# Residue Swaps in an Antibody Fv Against a Bacterial ChrR-like Cupin

The target is a ChrR-like cupin domain-containing protein from Bacteria.

Target sequence: MSEQSFIDPGTVDWAVLDALPGVSLLPLAEPVGGGSIHRARLAAGTTIPAHTHPADEFVLVLSGKLETGGRPCQAGTFWRVPAGVRQGPHVALDAVELLTVRLGPMGEFEAS

Starting antibody Fv, heavy and light chains, each numbered sequentially: VH: QVQLQESGPGLVAPSQSLSITCTVSGFSLTDYIVNWVRQPPGKGLEWLGMIKHDGETSYNSALKSRLSISKDNSKSQVFLKMNSLHTDDTARYYCARLKFTYLDYWGQGTTLTVSS VL: DIVLTQSPASLSASVGETVTITCRASGNLFDFLAWYQQKQGKSPQLLVYYASNLADGVPSRFSGSGSGTQYSLKINSLQPDDFGSYYCQHSMNNRATFGGGTKLEIK

Predicted starting complex, target first:
Amino acid sequence: MSEQSFIDPGTVDWAVLDALPGVSLLPLAEPVGGGSIHRARLAAGTTIPAHTHPADEFVLVLSGKLETGGRPCQAGTFWRVPAGVRQGPHVALDAVELLTVRLGPMGEFEAS
Amino acid sequence: QVQLQESGPGLVAPSQSLSITCTVSGFSLTDYIVNWVRQPPGKGLEWLGMIKHDGETSYNSALKSRLSISKDNSKSQVFLKMNSLHTDDTARYYCARLKFTYLDYWGQGTTLTVSS
Amino acid sequence: DIVLTQSPASLSASVGETVTITCRASGNLFDFLAWYQQKQGKSPQLLVYYASNLADGVPSRFSGSGSGTQYSLKINSLQPDDFGSYYCQHSMNNRATFGGGTKLEIK
Repeated sequence: MSEQSFIDPGTVDWAVLDALPGVSLLPLAEPVGGGSIHRARLAAGTTIPAHTHPADEFVLVLSGKLETGGRPCQAGTFWRVPAGVRQGPHVALDAVELLTVRLGPMGEFEAS
Repeated sequence: QVQLQESGPGLVAPSQSLSITCTVSGFSLTDYIVNWVRQPPGKGLEWLGMIKHDGETSYNSALKSRLSISKDNSKSQVFLKMNSLHTDDTARYYCARLKFTYLDYWGQGTTLTVSS
Repeated sequence: DIVLTQSPASLSASVGETVTITCRASGNLFDFLAWYQQKQGKSPQLLVYYASNLADGVPSRFSGSGSGTQYSLKINSLQPDDFGSYYCQHSMNNRATFGGGTKLEIK
């Protein structure tokens, strides 16, 4: 039976993305209809390569400063990436945390 | 063209040590993580460990005390060493390249037989 | 550590049938789930990455799906060449994890 569910800080461990040094993820919800809802932590200087998702993605900067596709962003900045639209690269200028909601499959990352 | 090729001794006695070399071409070991995976006859895939861009390593916790992975970036070679072999270590040994979270290229593997 | 549980461990099916293999994870994989095909005597070959992306050269009768902790590989219209073993895999946190494998036998 589906009901309201909760993830409290400290009850789920961060998972390190080994191939992208400085990137770690915290799962928040099991997706409905596919996708992922998670927090992302980027160490200063970290780059996430440009990529495309076949579904909409929404991002909120929770803390820190980054550039996405060269556009500066800071805490409180929100962006939507429509399905099929290229985003990034994302470059953390200091330590960054993001909230990410992706409404479908991951898609592809470009080789750096 | 990306390639990985394992070479090893084939047959080793129990209690001895294993040394297998993975020679890579078509990419730089400073850009990609390489993993070691083995498969005992008739069984599934077992991850052994990895060596990262900067040379940092991590290992299967059950085997960590017997494993050592190293590399020579200039020779495009990754090395797997395993000590204190027993017959259960009989398997085909693979090296494979990690692209983000998946192993996109695998070597053909080399068979190690540990014969008592 | 993440544990991947594949089912079934083995199955038999006829040419032309459709089969589904499942992979359940002990924690969220963020869609970082890959599928490999291993034909007898050969190295594993990448079939699917990021849960649903087909690797280059993989026929469209293969499809991957799933998110979070539940993933599937579907093979439509089985061909004789599909005989072999299938593995799911995940890699994060300084390790890679494989499912136990599924042996697919063609009747």

Every structure and outcome below was computed, not measured, so real binding could differ from what the models predict.

## 1. Heavy-chain H53→S and light-chain M92→F

The first mutant joined two swaps, H53→S in the heavy chain's CDR-H2 and M92→F in the light chain's CDR-L3. Together they were predicted to be severely damaging, and the starting design stayed the incumbent. Heavy-chain H53 had rested against the target's A19 and P21, while light-chain M92 had covered the target's A15, V16, L17 and L25. The mutant could not be placed reliably, so its new contacts are unknown. Serine is smaller than histidine and may have covered A19 and P21 poorly, but the pair cannot be separated.

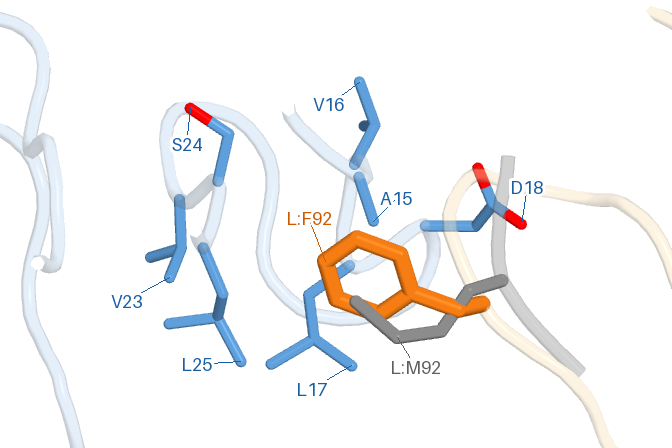
Light-chain M92→F laid onto the earlier design's pose near the target's A15, V16, L17 and L25, with the old side chain gray, the new one orange and the target's residues blue. The close-ups each come from a single predicted structure, whose polar contacts are dashed; only those that persist from model to model count as bonds in the text.

## 2. Light-chain F30→L and N93→G

Both swaps were in the light chain: F30→L in CDR-L1 and N93→G in CDR-L3. Predicted binding was reduced, and the incumbent was kept. F30 had sat against the target's L25, L26, P27 and H38. N93 had touched A15, and its side chain had hydrogen-bonded to the backbone of V16, while its own backbone bonded to V16 and D18. The mutant's pose was unreliable. Glycine has no side chain with which to make that bond to V16, a plausible part of the loss, though F30→L may have contributed.

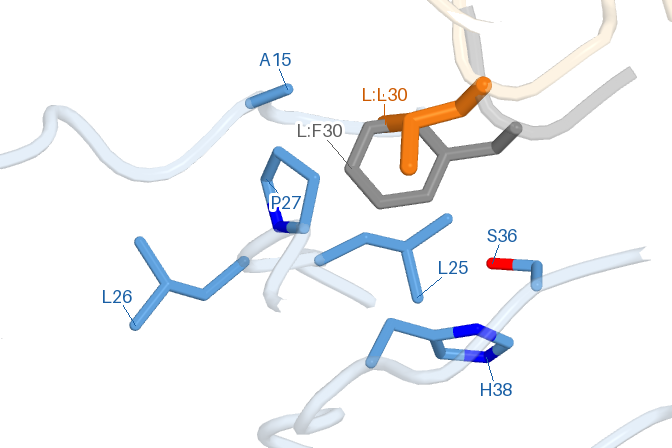
Light-chain F30→L beside the target's L25, L26, P27 and H38.

## 3. Heavy-chain I33→Y and M50→N

This mutant carried I33→Y in CDR-H1 and M50→N in CDR-H2, both in the heavy chain. The modelled interface deteriorated sharply, and the incumbent did not change. I33 had lain against the target's D18, which M50 only grazed. No dependable pose was found for the mutant. Tyrosine is much bulkier than isoleucine and may not have fitted beside D18, but the effect of asparagine at position 50 cannot be ruled out.

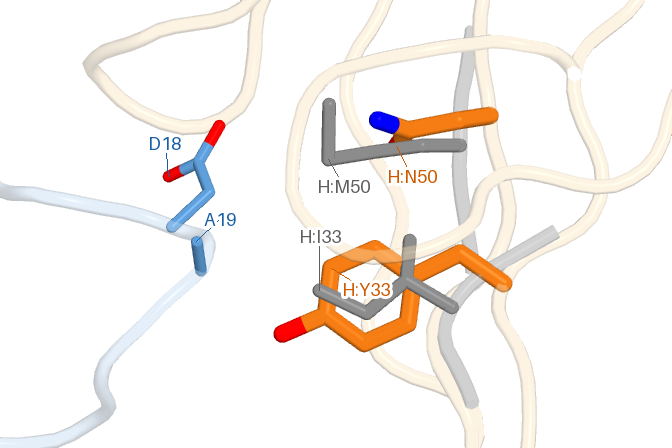
Heavy-chain I33→Y and M50→N near the target's D18 and A19.

## 4. Light-chain Y50→D and M92→F

Here Y50→D in CDR-L2 accompanied M92→F in CDR-L3, both in the light chain. The pair was predicted to be damaging, so the incumbent stood. Y50 had covered the target's M106 and F109; D50 reached only M106. F92 kept A15 and L17 but gave up V16 and L25, although neighboring light-chain N93 now touched V16. Replacing an aromatic ring with a small, charged side chain probably suited the greasy M106 and F109 poorly.

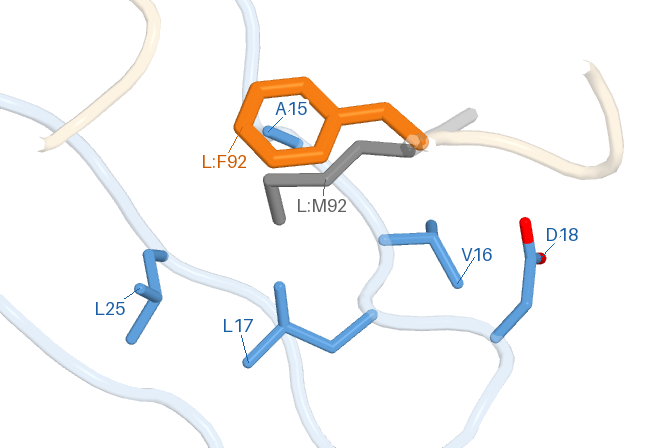
Light-chain M92→F near the target's A15, V16, L17 and L25.

## 5. Light-chain D31→E and M92→Q

The light chain took D31→E in CDR-L1 and M92→Q in CDR-L3. Predicted binding was reduced, and the incumbent was retained. E31 preserved the salt bridge that D31 had made with the target's R102, and also touched P105. Q92, however, kept only A15 of the four target residues that M92 had covered. Polar glutamine is likely a weaker partner than methionine for a greasy patch, though the extra length of E31 may also have mattered.

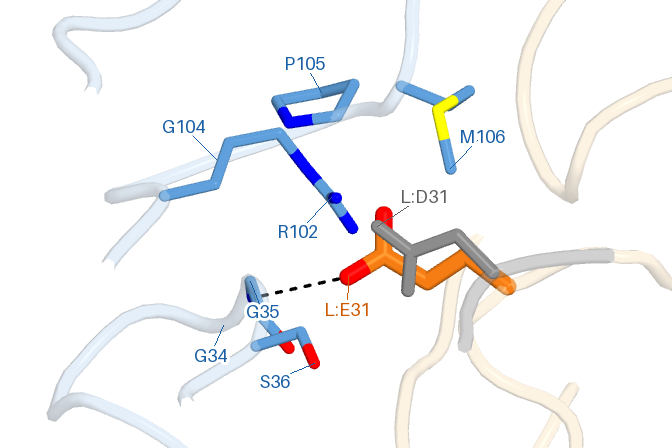
Light-chain D31→E near the target's R102, G104 and P105.

## 6. Light-chain F30→M and N94→Q

Two more light-chain swaps came together, F30→M in CDR-L1 and N94→Q in CDR-L3. They were predicted to be advantageous, and this mutant became the incumbent. M30 kept the target's L25, P27 and H38 but released L26. Q94 kept the backbone hydrogen bond to D18 that N94 had made. Light-chain F32 gained L25, while light-chain M92 lost V16 and heavy-chain K52 lost its salt bridge with D18. These mixed contacts do not explain the gain, nor show which swap produced it.

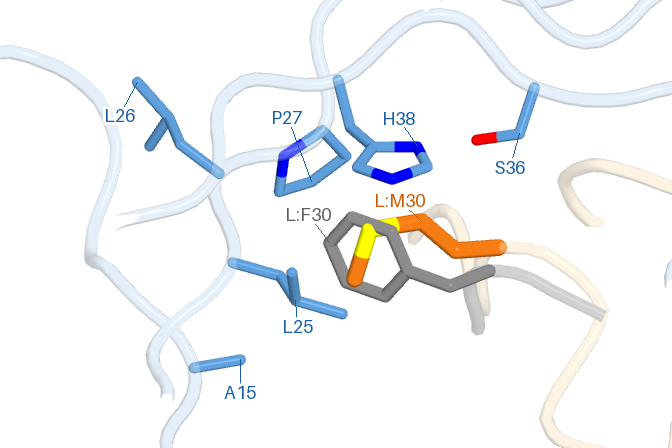
Light-chain F30→M beside the target's L25, L26, P27 and H38.

## 7. Heavy-chain I33→V

Only one residue changed, I33→V in CDR-H1 of the heavy chain. The modelled interface deteriorated, and the incumbent from the previous trial remained. V33 touched the target's A19 instead of D18. Heavy-chain K52 recovered its salt bridge with D18, and heavy-chain M50 also moved against D18, yet neither rescued the mutant. Valine is slightly smaller than isoleucine, so it may have filled this spot less well.

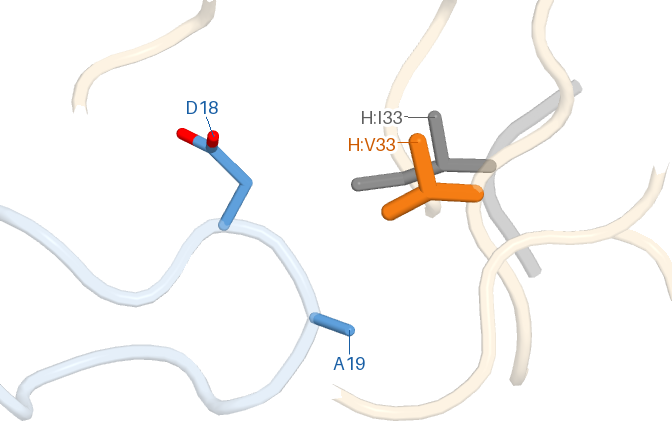
Heavy-chain I33→V near the target's D18 and A19.

## 8. Light-chain S91→I

This was another single swap, S91→I in the light chain's CDR-L3. It was predicted to be severely damaging, leaving the incumbent in place. S91 had only grazed the target's D18, and I91 held no lasting contact with the target. A bulky, greasy side chain probably suited this place beside an acidic residue less well than small, polar serine.

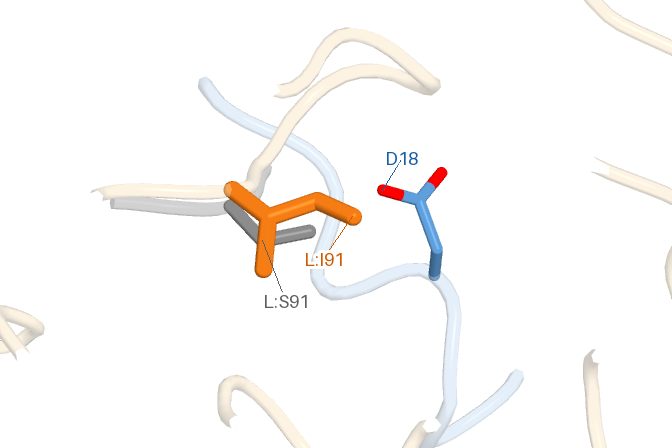
Light-chain S91→I near the target's D18.

## 9. Heavy-chain M50→Y and light-chain R95→Q

M50→Y altered CDR-H2 of the heavy chain, and R95→Q altered CDR-L3 of the light chain. Predicted binding was greatly reduced, so the incumbent held. Heavy-chain Y50 gained a hydrogen bond and closer packing with the target's D18, and light-chain Y50 gained G107. Against that, light-chain M92 lost A15. Q95 grazed D18 just as R95 had, but without arginine's positive charge, which may have helped beside an acidic residue. The contacts alone do not account for so large a loss.

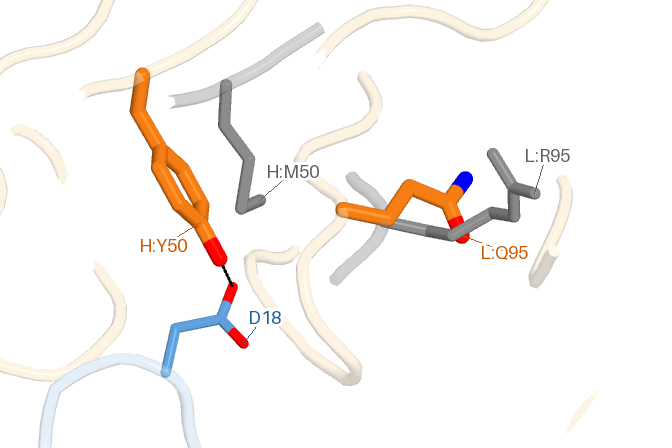
Heavy-chain M50→Y and light-chain R95→Q near the target's D18.

## 10. Light-chain N53→S and R95→M

N53→S in CDR-L2 was paired with R95→M in CDR-L3, both on the light chain. The mutant was predicted to be damaging, and the incumbent was unchanged. S53 kept the side-chain hydrogen bond to the backbone of the target's G107 but lost N53's packing there, as might be expected of a shorter side chain. M95 still grazed D18, now without a charge. Heavy-chain H53 gained A19, which did not offset the loss.

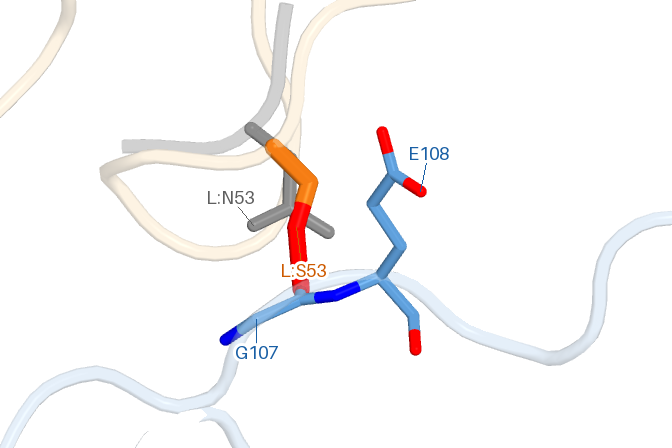
Light-chain N53→S near the target's G107 and E108.

## 11. Light-chain M92→F and N93→G

These swaps were neighbors in CDR-L3 of the light chain, M92→F and N93→G. The modelled interface deteriorated badly, and the incumbent survived. M92 had covered the target's A15 and L17; N93 had touched A15 and bonded to V16 and D18. The new pose was not trustworthy. As before, glycine could not supply the side-chain hydrogen bond to V16's backbone, which may have contributed.

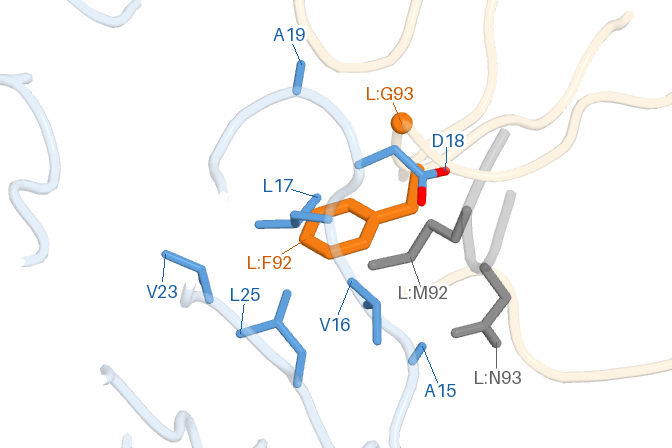
Light-chain M92→F and N93→G laid onto the earlier design's pose near the target's A15, V16, L17 and D18.

## 12. Light-chain M30→L and N53→S

The light chain received M30→L in CDR-L1 and N53→S in CDR-L2. Predicted binding fell heavily, and the incumbent was kept. L30 matched M30's contacts with the target's L25, P27 and H38. S53 merely brushed G107, losing the side-chain hydrogen bond to its backbone, and light-chain S67 lost G34. Serine's shorter reach may explain part of the drop, but a contribution from L30 remains possible.

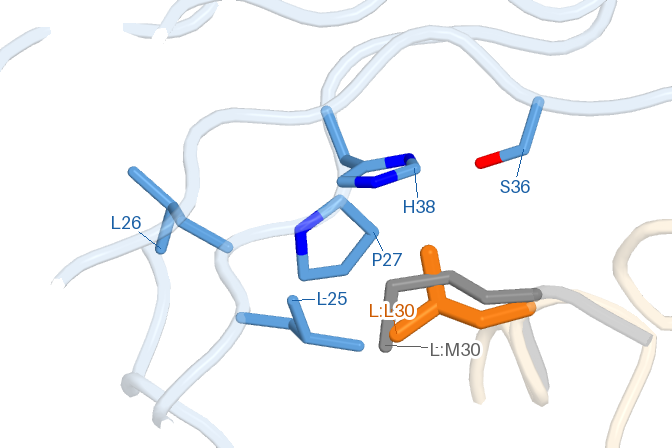
Light-chain M30→L beside the target's L25, P27 and H38.

## 13. Light-chain M92→F and Q94→Y

M92→F and Q94→Y both fell in the light chain's CDR-L3. The pair was predicted to be tolerated, with binding about unchanged, so the incumbent was not replaced. F92 covered the target's A15 and L17 exactly as M92 had. Y94 kept the backbone hydrogen bond to D18 and added packing against V16 and D18. Elsewhere, heavy-chain F100 lost L20 while gaining a backbone bond to A19. Phenylalanine, also large and greasy, seems a fair substitute for methionine here.

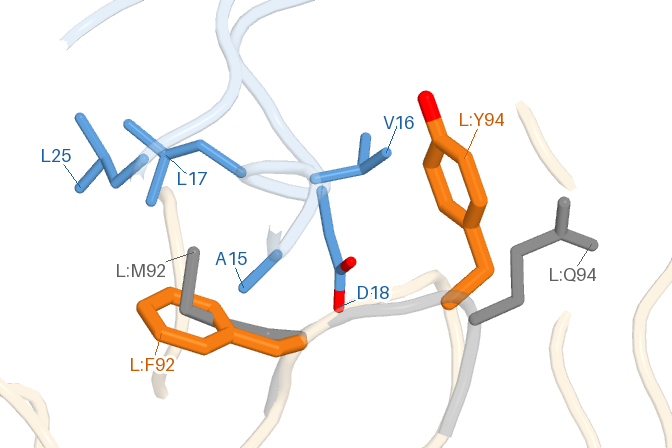
Light-chain M92→F and Q94→Y near the target's A15, V16, L17 and D18.

## 14. Light-chain D31→E and N93→R

The light-chain swaps were D31→E in CDR-L1 and N93→R in CDR-L3. Together they were predicted to be severely damaging, and the incumbent stayed. D31 had paired with the target's R102, and N93 had touched A15 and bonded to V16 and D18. The mutant had no reliable pose. Arginine is far larger than asparagine and may not have fitted there, but D31→E was also present.

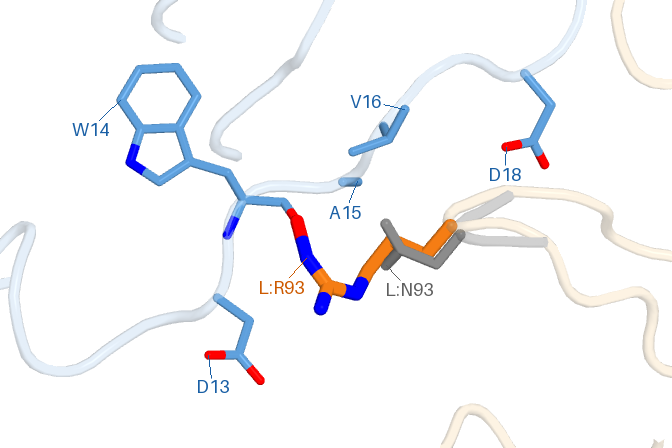
Light-chain N93→R near the target's W14, A15, V16 and D18.

## 15. Heavy-chain H53→F and light-chain M92→F

H53→F in the heavy chain's CDR-H2 was combined with M92→F in the light chain's CDR-L3. The modelled interface improved, and the mutant became the new incumbent. F53 lay against the target's A19 and P21, where H53 had lately reached only P21. F92 again matched M92 on A15 and L17, and heavy-chain K52 regained its salt bridge with D18. Greasy phenylalanine probably suits A19 and P21, though the two swaps were not tested apart.

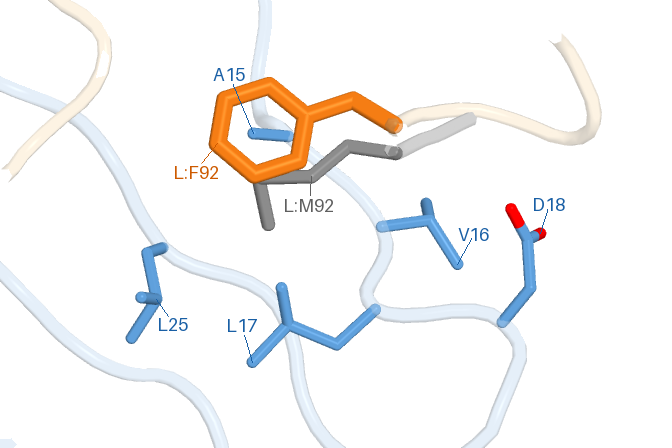
Light-chain M92→F near the target's A15, V16, L17 and L25.

## 16. Heavy-chain F100→A

A single swap, F100→A, shortened a side chain in the heavy chain's CDR-H3. It was predicted to be advantageous, and this mutant took over as the incumbent. A100 still touched the target's L20, and heavy-chain L98 gained A19. Light-chain N53 gained packing on G107 but lost a hydrogen bond to E108, and light-chain Y49 lost its packing on E108. The smaller alanine may have left room for L98 to settle.

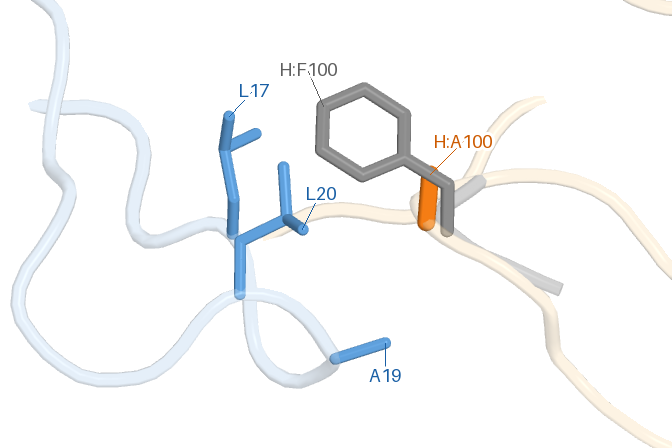
Heavy-chain F100→A near the target's L17, A19 and L20.

## 17. Heavy-chain T101→I and light-chain R95→Y

T101→I in the heavy chain's CDR-H3 was joined by R95→Y in the light chain's CDR-L3. Predicted binding was greatly reduced, and the incumbent stood. T101 had only skimmed the target's L17, and R95 its D18. With no dependable pose, the contacts cannot explain the loss. Removing a positive charge near D18 may have hurt, but so may T101→I.

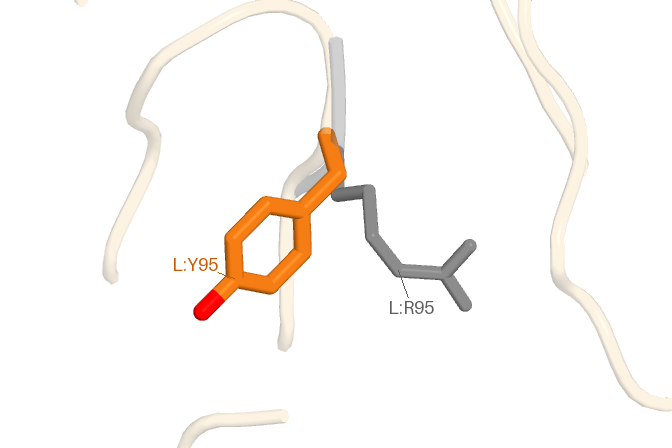
Light-chain R95→Y laid onto the earlier design's pose, with no target residue close enough to be drawn.

## The final design

The best design overall was the mutant carrying heavy-chain F53 and A100 with light-chain M30, F92 and Q94. Its predicted binding was far better than the starting design's.

Final heavy and light chains: VH: QVQLQESGPGLVAPSQSLSITCTVSGFSLTDYIVNWVRQPPGKGLEWLGMIKFDGETSYNSALKSRLSISKDNSKSQVFLKMNSLHTDDTARYYCARLKATYLDYWGQGTTLTVSS VL: DIVLTQSPASLSASVGETVTITCRASGNLMDFLAWYQQKQGKSPQLLVYYASNLADGVPSRFSGSGSGTQYSLKINSLQPDDFGSYYCQHSFNQRATFGGGTKLEIK

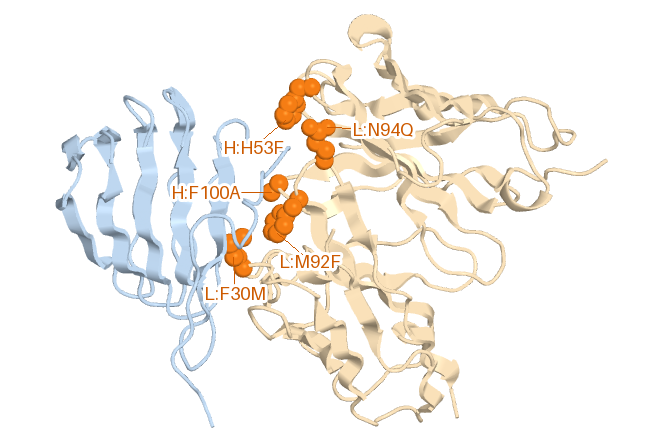
The whole final complex, with the target pale blue, the antibody pale orange and the side chains that differ from the start shown as orange spheres.

## What this target wants from a binder

The predictions favor greasy side chains over the target's greasy surface. Light-chain position 92 should carry methionine or phenylalanine against A15 and L17; polar glutamine appeared only in a weaker mutant. At light-chain position 30, methionine fits L25, P27 and H38, while leucine appeared only in losing pairs. Heavy-chain position 53 favors phenylalanine against A19 and P21, and light-chain Y50 is best left aromatic beside M106 and F109.

Bigger is not always better. In single swaps, heavy-chain position 33 favored isoleucine over valine, and position 100 favored alanine over phenylalanine. Light-chain S91 should stay small and polar.

Polar contacts need the right side chain. The predictions favor asparagine at light-chain position 93, bonding to V16's backbone, and at position 53, reaching G107. Light-chain D31 pairs with R102; glutamate can too, but both mutants carrying it fared worse. Light-chain R95 is best kept near acidic D18, since every replacement lost, though always with a partner swap. Heavy-chain K52 can also pair with D18, but that salt bridge did not track the outcomes by itself.

Avoid glycine or arginine at light-chain position 93, and be wary of polar replacements for heavy-chain M50. These last warnings rest on paired swaps, so they remain tentative.